# Reading a nanobody interface on bacterial ferritin

The surface this nanobody covers on bacterial ferritin, an iron-storage protein, is mostly helical. Aromatic and polar side chains fill its middle, acidic ones flank it, and an arginine projects from a loop.

Target sequence: MASEAMIKKLNSQLNKEFFSSNLYLQMCAWCSHNGLEGAAAFLKTHAAEEKMHMDKFFTFIDELGGLPIIGKLEAPGTEYKNISDMMDQILAHEKFITKSIHELADAAWEERDHAVYNFLQWFISEQHEEETLFRSLIDKLKLVGADNKQGLFLIDRELGQMAAAEAAAPAE

Starting nanobody: QVQLVESGGGLVQPGGRLRLSCAASGFSFSNFYAQWYRQSPGTERELVAAIAAIKSRTDYGDSVKGRFTISRDNAKTTVYLEMNSLKPEDTATYYCSANADRGQYWGRGTQVTVSS

Numbering runs sequentially along each chain and follows no antibody scheme. All structures and binding outcomes here are computed predictions, not measurements.

At the start, the binder's CDR1 loop sets Tyr33 among target Trp109, His114, Tyr117, Asn118 and Gln121. CDR2 and the nearby framework meet target Asp106, Trp109, Arg112 and His114, while CDR3 reaches from target Asn118 to Glu129. Each step alters the current lead, the best design so far, and is compared with it. Substitutions are always in the binder.

## CDR3 and the target's helical face

Step 1. Is it true that Asp101→Tyr would leave binding unaffected?

Prediction: No, binding would drop. Asp101 in CDR3 only brushes target Ser125, yet with tyrosine there the binder has no reliable modelled placement. So little contact is at stake that the ring may simply be too bulky for this spot. The starting design remains the current lead.

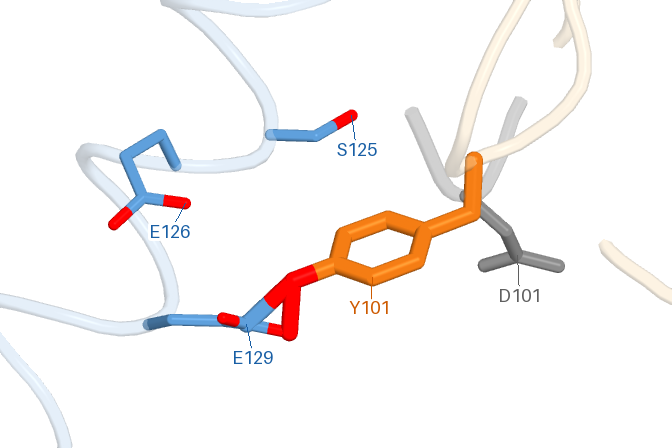
Asp101→Tyr near target Ser125, Glu126 and Glu129, with the old side chain gray, the new one orange and target residues blue. Throughout, dashed lines are the polar contacts of just the one model drawn; the description keeps to bonds found in a majority of the models.

Step 2. What is the binding verdict on Asn99→Asp?

Prediction: Unfavorable, with weaker binding. Asn99 in CDR3 hydrogen-bonds to target Asn118 and rests against Gln121, whereas the variant's position is uncertain. Aspartate has a similar shape but trades a hydrogen-bond donor for a negative charge, which probably suits these neutral amides less well. Asn99 stays.

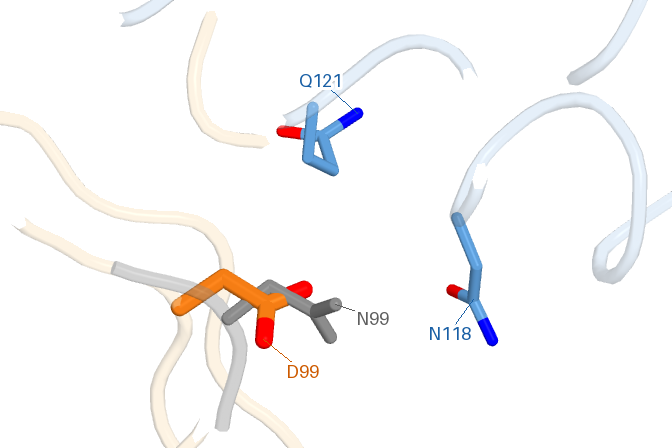
Asn99→Asp beside target Asn118 and Gln121.

Step 3. What is the effect of Arg102→Ile on binding?

Prediction: Negative. Arg102 in CDR3 lies against target Trp122 and Glu126 and forms salt bridges with Glu126 and Glu129. No dependable complex emerges with isoleucine, which is short and uncharged and presumably leaves those acids without a partner. The substitution is dropped.

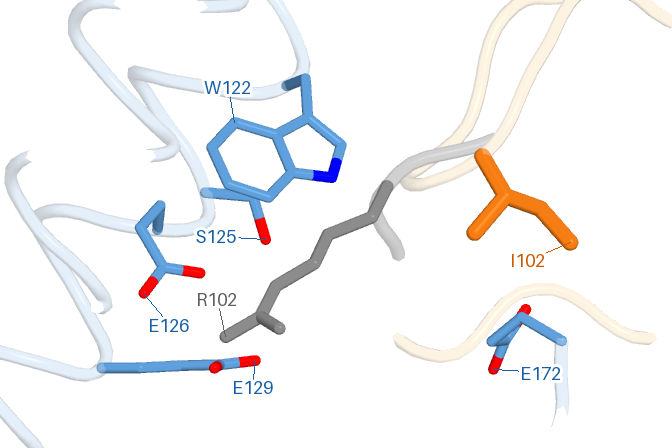
Arg102→Ile near target Trp122, Glu126 and Glu129.

## CDR1 and CDR3 across the aromatic patch

Step 4. Does Tyr33→Gly raise binding?

Prediction: It does not; it lowers it. Binder Tyr33 nestles against target Trp109, Tyr117, Asn118 and Gln121 and hydrogen-bonds to His114. Glycine removes both ring and hydroxyl, likely leaving a hole in the middle of the interface, and the modelled binder no longer settles. Tyr33 is retained.

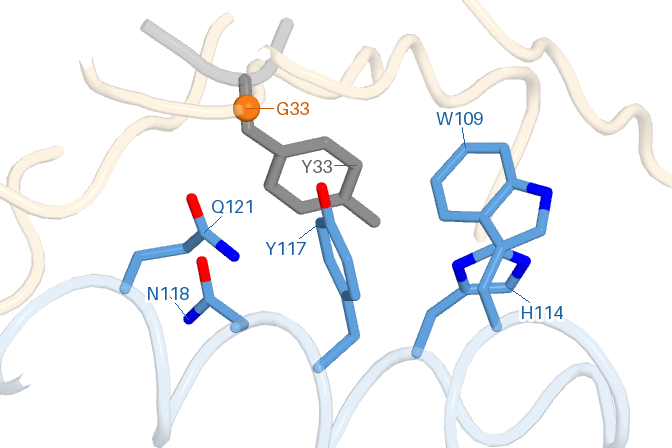
Tyr33→Gly among target Trp109, His114, Tyr117, Asn118 and Gln121.

Step 5. Would Arg102→Lys make a stronger or weaker binder?

Prediction: Stronger. Lysine keeps arginine's contacts with target Trp122 and Glu126, along with the salt bridges to Glu126 and Glu129. Set beside step 3, this suggests the site prefers a long, positive side chain, although the contacts do not explain why lysine does better. The Lys102 design becomes the current lead.

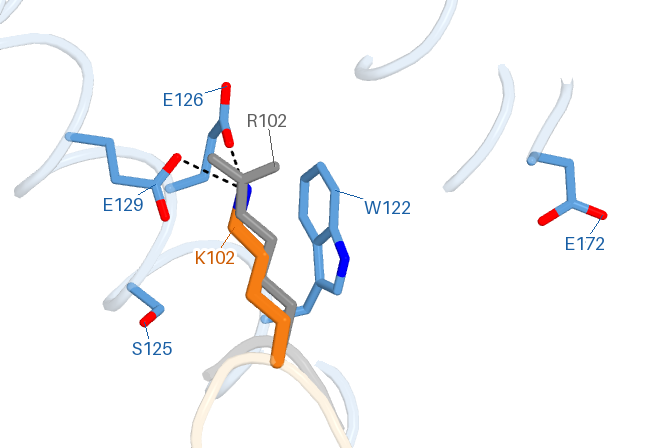
Arg102→Lys near target Trp122, Glu126 and Glu129.

Step 6. In what direction, if any, would Tyr33→Trp move binding?

Prediction: Sharply downward. Tyrosine's fit between target Trp109, Tyr117, Asn118 and Gln121 gives way to an uncertain complex. Tryptophan is aromatic too, but it is wider and lacks the hydroxyl available to target His114. Since glycine also fares poorly, the site seems to need tyrosine's particular size and polarity. The current lead stands.

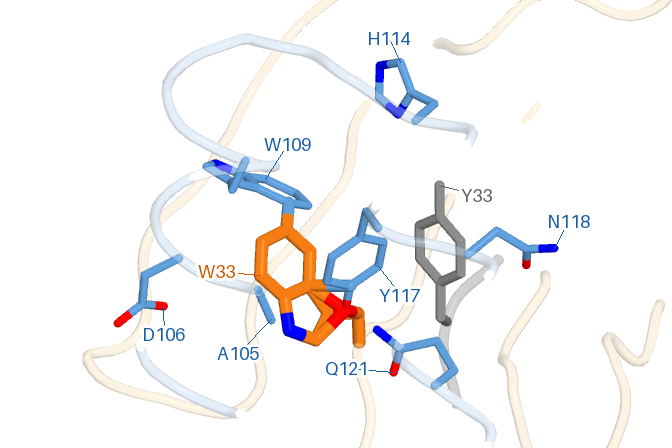
Tyr33→Trp among target Trp109, His114, Tyr117, Asn118 and Gln121.

## CDR2 beside target Trp109 and Arg112

Step 7. Is it true that Ala50→Met would leave binding unaffected?

Prediction: No, binding would fall steeply. In the current lead, Ala50 of CDR2 just grazes target Trp109 and His114. Methionine yields no trustworthy placement, perhaps because the gap beneath those rings holds a methyl group and little more. Ala50 stays.

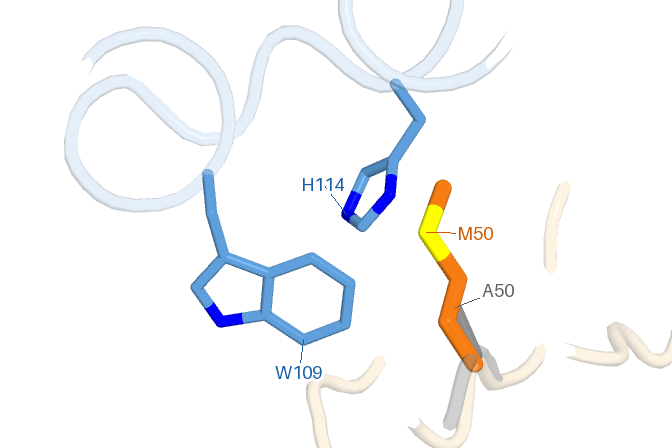
Ala50→Met beside target Trp109 and His114, with the designs overlaid.

Step 8. What is the binding verdict on Asp59→Ser?

Prediction: Very unfavorable, with much weaker binding. Asp59 in CDR2 touches target Arg112 and His114, forming a salt bridge with the first and a hydrogen bond with the second. The serine variant cannot be placed with confidence. Serine is polar but shorter and neutral, so the lost carboxylate is the likely cause. Asp59 stays.

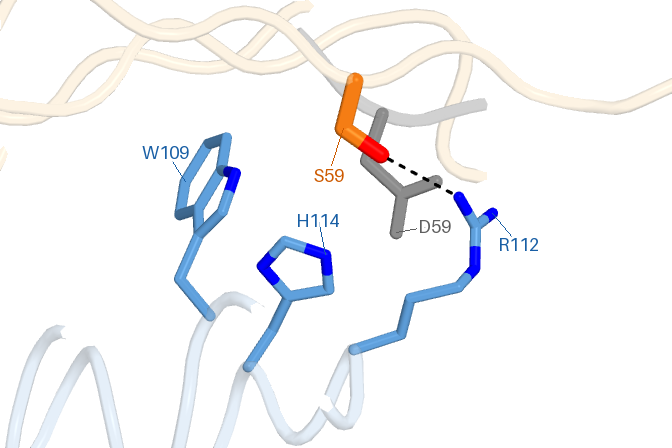
Asp59→Ser near target Trp109, Arg112 and His114.

Step 9. What is the effect of Thr58→Pro on binding?

Prediction: Neutral. Either residue at this CDR2 position only skims target Trp109, which may explain the tolerance. Nearby, binder Ala53 gains a backbone hydrogen bond to target Tyr117, and binder Ile54 meets target His102, but neither brings a clear benefit. The current lead keeps Thr58.

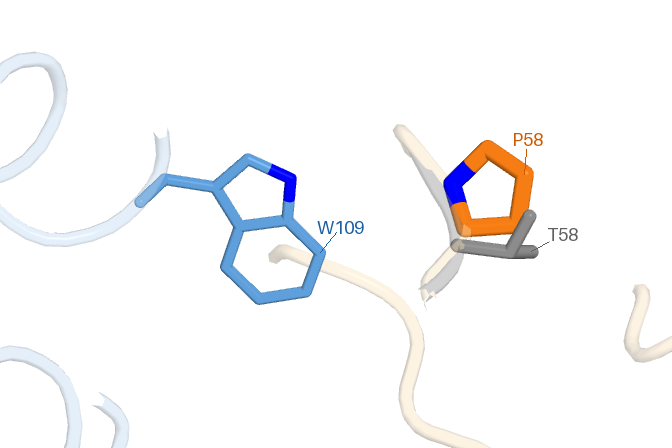
Thr58→Pro beside target Trp109.

## CDR2 and CDR3 around target Tyr117 and Gln121

Step 10. Does Asp101→Gly raise binding?

Prediction: It does. Asp101 has no lasting target contact in the current lead, while glycine lightly touches target Gln121, Trp122 and Ser125. Binder Asn99 gains a hydrogen bond to the backbone of target Asn118, binder Gln104 settles against that same residue, and binder Ala53 makes a backbone hydrogen bond to target Tyr117. Binder Lys102 gives up its packing against target Trp122 and Glu126.

Losing a side chain, and a negative charge near an acidic patch, may let CDR3 sit more comfortably. That would also fit the poor result with bulky tyrosine in step 1. Gly101 joins Lys102 in the current lead.

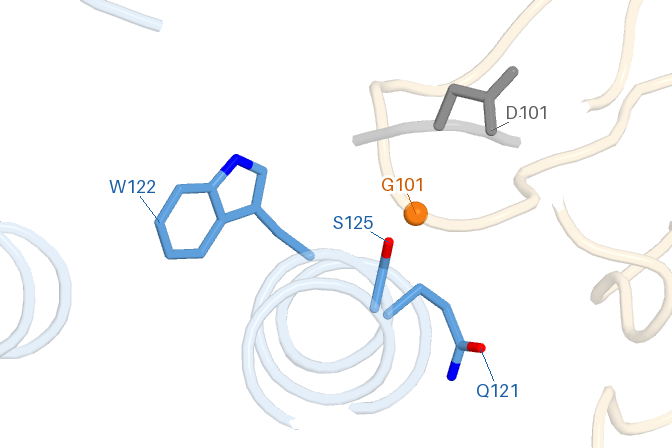
Asp101→Gly near target Gln121, Trp122 and Ser125, with the designs overlaid.

Step 11. Would Ala52→Tyr, Ala53→Leu, Thr58→Val and Lys102→Val together make a stronger or weaker binder?

Prediction: Much weaker. Beforehand, binder Ala52 fits against target Trp109 and Tyr117, Ala53 hydrogen-bonds to target Tyr117, Thr58 skims target Trp109, and Lys102 pairs with target Glu129. Afterward, no convincing complex forms in the model. Crowding in CDR2 and the lost positive charge are both plausible causes, but the group does not separate them. None of these changes is kept.

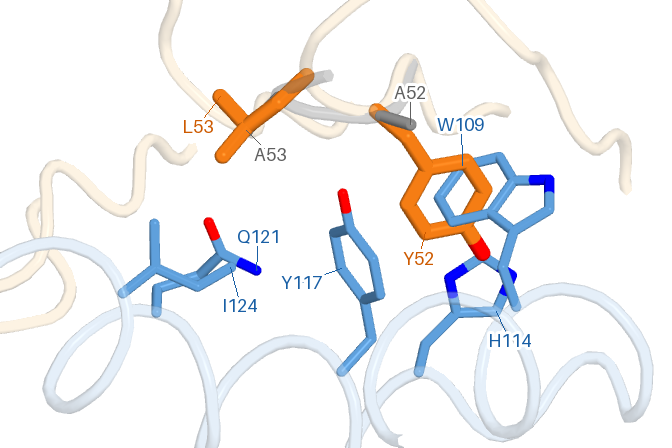
Ala52→Tyr and Ala53→Leu near target Trp109, Tyr117 and Gln121, with the designs overlaid.

Step 12. In what direction, if any, would Ala53→Pro move binding?

Prediction: Downward. Proline rests against target Tyr117 in place of alanine's backbone hydrogen bond. Binder Ala52 also loses contact with Tyr117, and binder Lys102 loses its salt bridge to target Glu129. Proline has no backbone NH and stiffens a loop, so with these neighbors it may shift the binder unhelpfully. The current lead keeps Ala53.

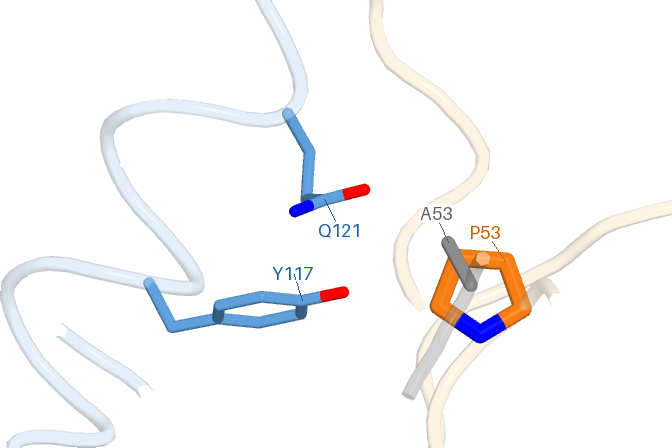
Ala53→Pro beside target Tyr117 and Gln121.

## CDR1, CDR2 and the surrounding rim

Step 13. Is it true that Asp59→Tyr would leave binding unaffected?

Prediction: No, binding would drop greatly. Asp59 now touches target Trp109 as well as Arg112 and His114, with its salt bridge and hydrogen bond intact. Tyrosine leaves the binding arrangement unresolved. Both a small and a large neutral replacement do badly, which points to the charge as important. Asp59 stays.

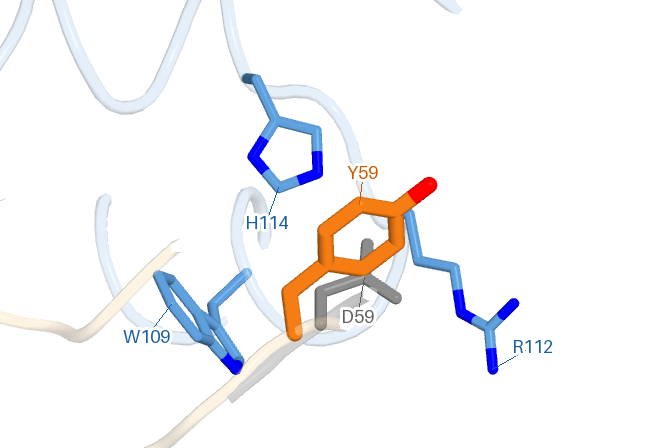
Asp59→Tyr near target Trp109, Arg112 and His114.

Step 14. What is the binding verdict on combining Tyr33→Arg, Ala53→Leu, Ile54→Phe and Gly101→Ala?

Prediction: Very unfavorable, with much weaker binding. The set replaces the central tyrosine and the alanine that hydrogen-bonds to target Tyr117. It also enlarges binder Ile54, which brushes target His102 and Tyr117, and Gly101, which brushes target Gln121, Trp122 and Ser125. The resulting placement is unreliable. Steps 4 and 6 make the loss of Tyr33 a suspect, though it is not isolated here. The set is discarded.

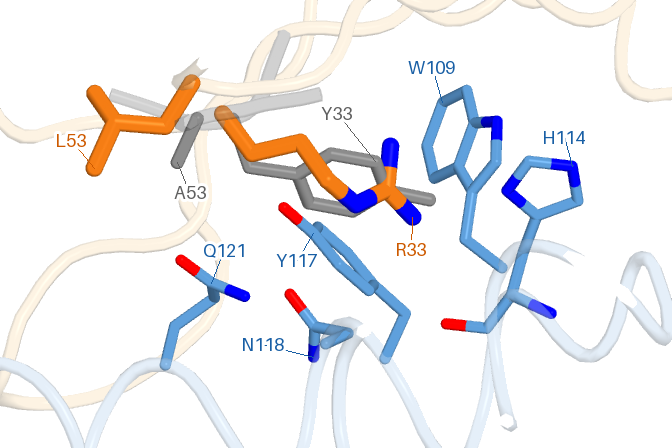
Tyr33→Arg and Ala53→Leu near target Trp109, His114, Tyr117 and Gln121, with the designs overlaid.

Step 15. What is the effect of Ser28→Thr on binding?

Prediction: Neutral. Neither residue at this CDR1 position keeps up any contact with the target, so an extra methyl group probably has nothing to help or hinder. The current lead keeps Ser28.

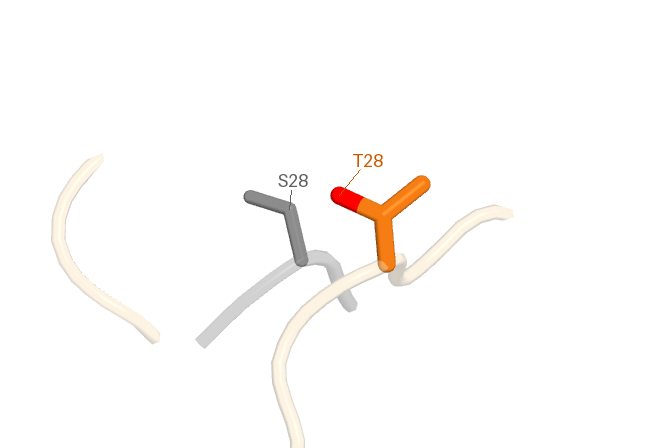
Ser28→Thr, with no target residue close enough to draw.

Step 16. Do Phe29→Leu, Ala52→Lys, Arg57→Ile and Asp59→Tyr together raise binding?

Prediction: They do not; they lower it greatly. In the current lead, binder Phe29 grazes target His128, and Ala52 fits against target Trp109 and Tyr117. Binder Arg57 lies along target Trp109 and forms salt bridges with Asp106 and Glu110, while binder Asp59 pairs with target Arg112. The variant finds no secure position. Asp59→Tyr is very damaging alone, so the other substitutions cannot be judged from this result. None is adopted.

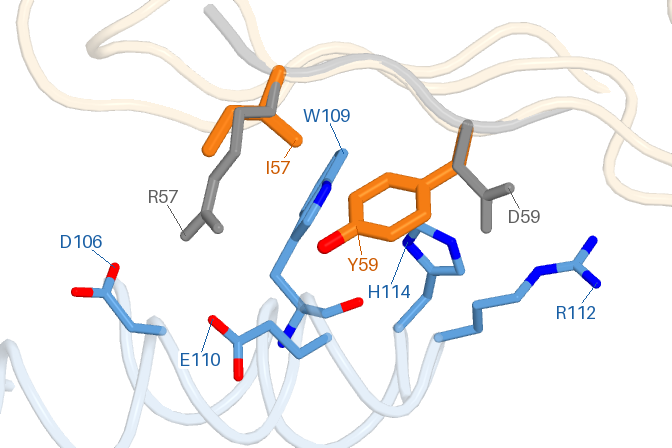
Arg57→Ile and Asp59→Tyr near target Asp106, Trp109, Glu110, Arg112 and His114, with the designs overlaid.

Step 17. Would Phe29→Ser, Ala53→Pro, Ile54→Asp and Ala100→Asp together make a stronger or weaker binder?

Prediction: Stronger. Binder positions 29, 54 and 100 give up faint contacts with target His128, with His102 and Tyr117, and with Ser125, respectively. Pro53 again exchanges a backbone hydrogen bond for packing against target Tyr117. Binder Ala52 loses contact with Tyr117, and binder Asp59 no longer presses against target Arg112, although their salt bridge survives.

These contacts do not account for the gain. Polar residues may suit the exposed rim better than hydrophobic ones, but no single substitution can take the credit. Ala53→Pro is unfavorable alone, so its effect either depends on its neighbors or is outweighed here. All four enter the current lead.

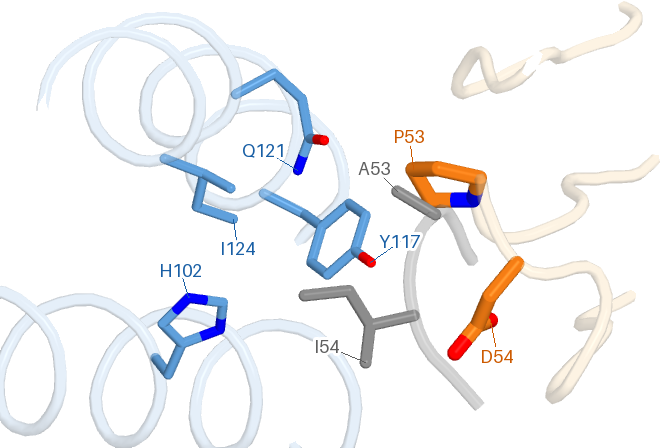
Ala53→Pro and Ile54→Asp near target His102, Tyr117, Gln121 and Ile124.

Step 18. In what direction, if any, would Arg57→Trp move binding?

Prediction: Steeply downward. Arg57 in CDR2 lies along target Trp109 and forms a salt bridge with Asp106, while the tryptophan variant has no well-defined placement. A rigid, neutral ring cannot supply that charge pairing and may also crowd the target's tryptophan. Arg57 stays.

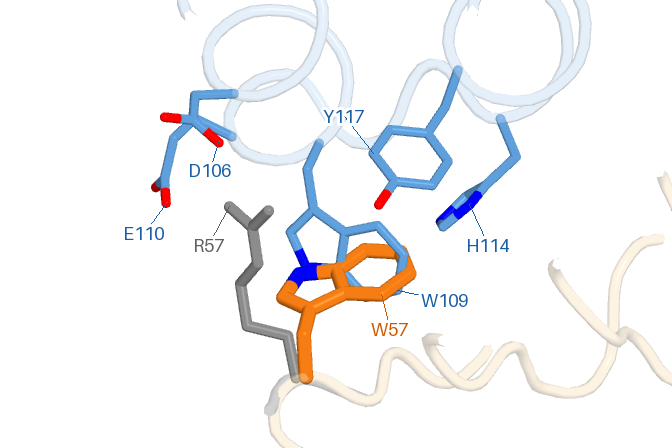
Arg57→Trp near target Asp106, Trp109 and Glu110, with the designs overlaid.

## The whole interface

The best design overall comes from step 17 and carries Phe29→Ser, Ala53→Pro, Ile54→Asp, Ala100→Asp, Asp101→Gly and Arg102→Lys. It is predicted to bind far better than the starting nanobody, and its interface is modelled with confidence.

Final nanobody: QVQLVESGGGLVQPGGRLRLSCAASGFSSSNFYAQWYRQSPGTERELVAAIAPDKSRTDYGDSVKGRFTISRDNAKTTVYLEMNSLKPEDTATYYCSANDGKGQYWGRGTQVTVSS

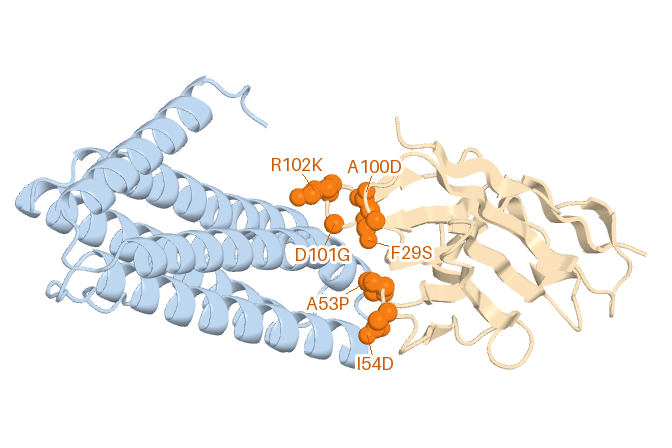
The whole final complex, with the target pale blue, the binder pale orange and side chains that differ from the start shown as orange spheres.

At the center, the predictions favor a tyrosine at binder position 33, fitted among target Trp109, Tyr117, Asn118 and Gln121 and hydrogen-bonded to His114. Beside it, they favor a neutral amide at binder position 99 for target Asn118, which binder Gln104 also engages.

Around that center, they favor complementary charges: binder Arg57 for target Asp106, binder Asp59 for target Arg112 and His114, and binder Lys102 for target Glu129. Framework residues support this arrangement, with binder Tyr60 and Asp62 meeting target Arg112 and binder Leu47 meeting target His114, though none of them is varied here.

Small residues are favored where the surfaces approach closely, with alanine at binder position 50, glycine at 101 and, less certainly, alanine at 52. Polar residues at 29, 54 and 100 and proline at 53 are supported only as a group. The changes to avoid, on these predictions, are replacing Tyr33, putting a negative charge at 99, removing the charge at 57, 59 or 102, and adding bulk at 50 or 101, where a light contact need not mean spare room.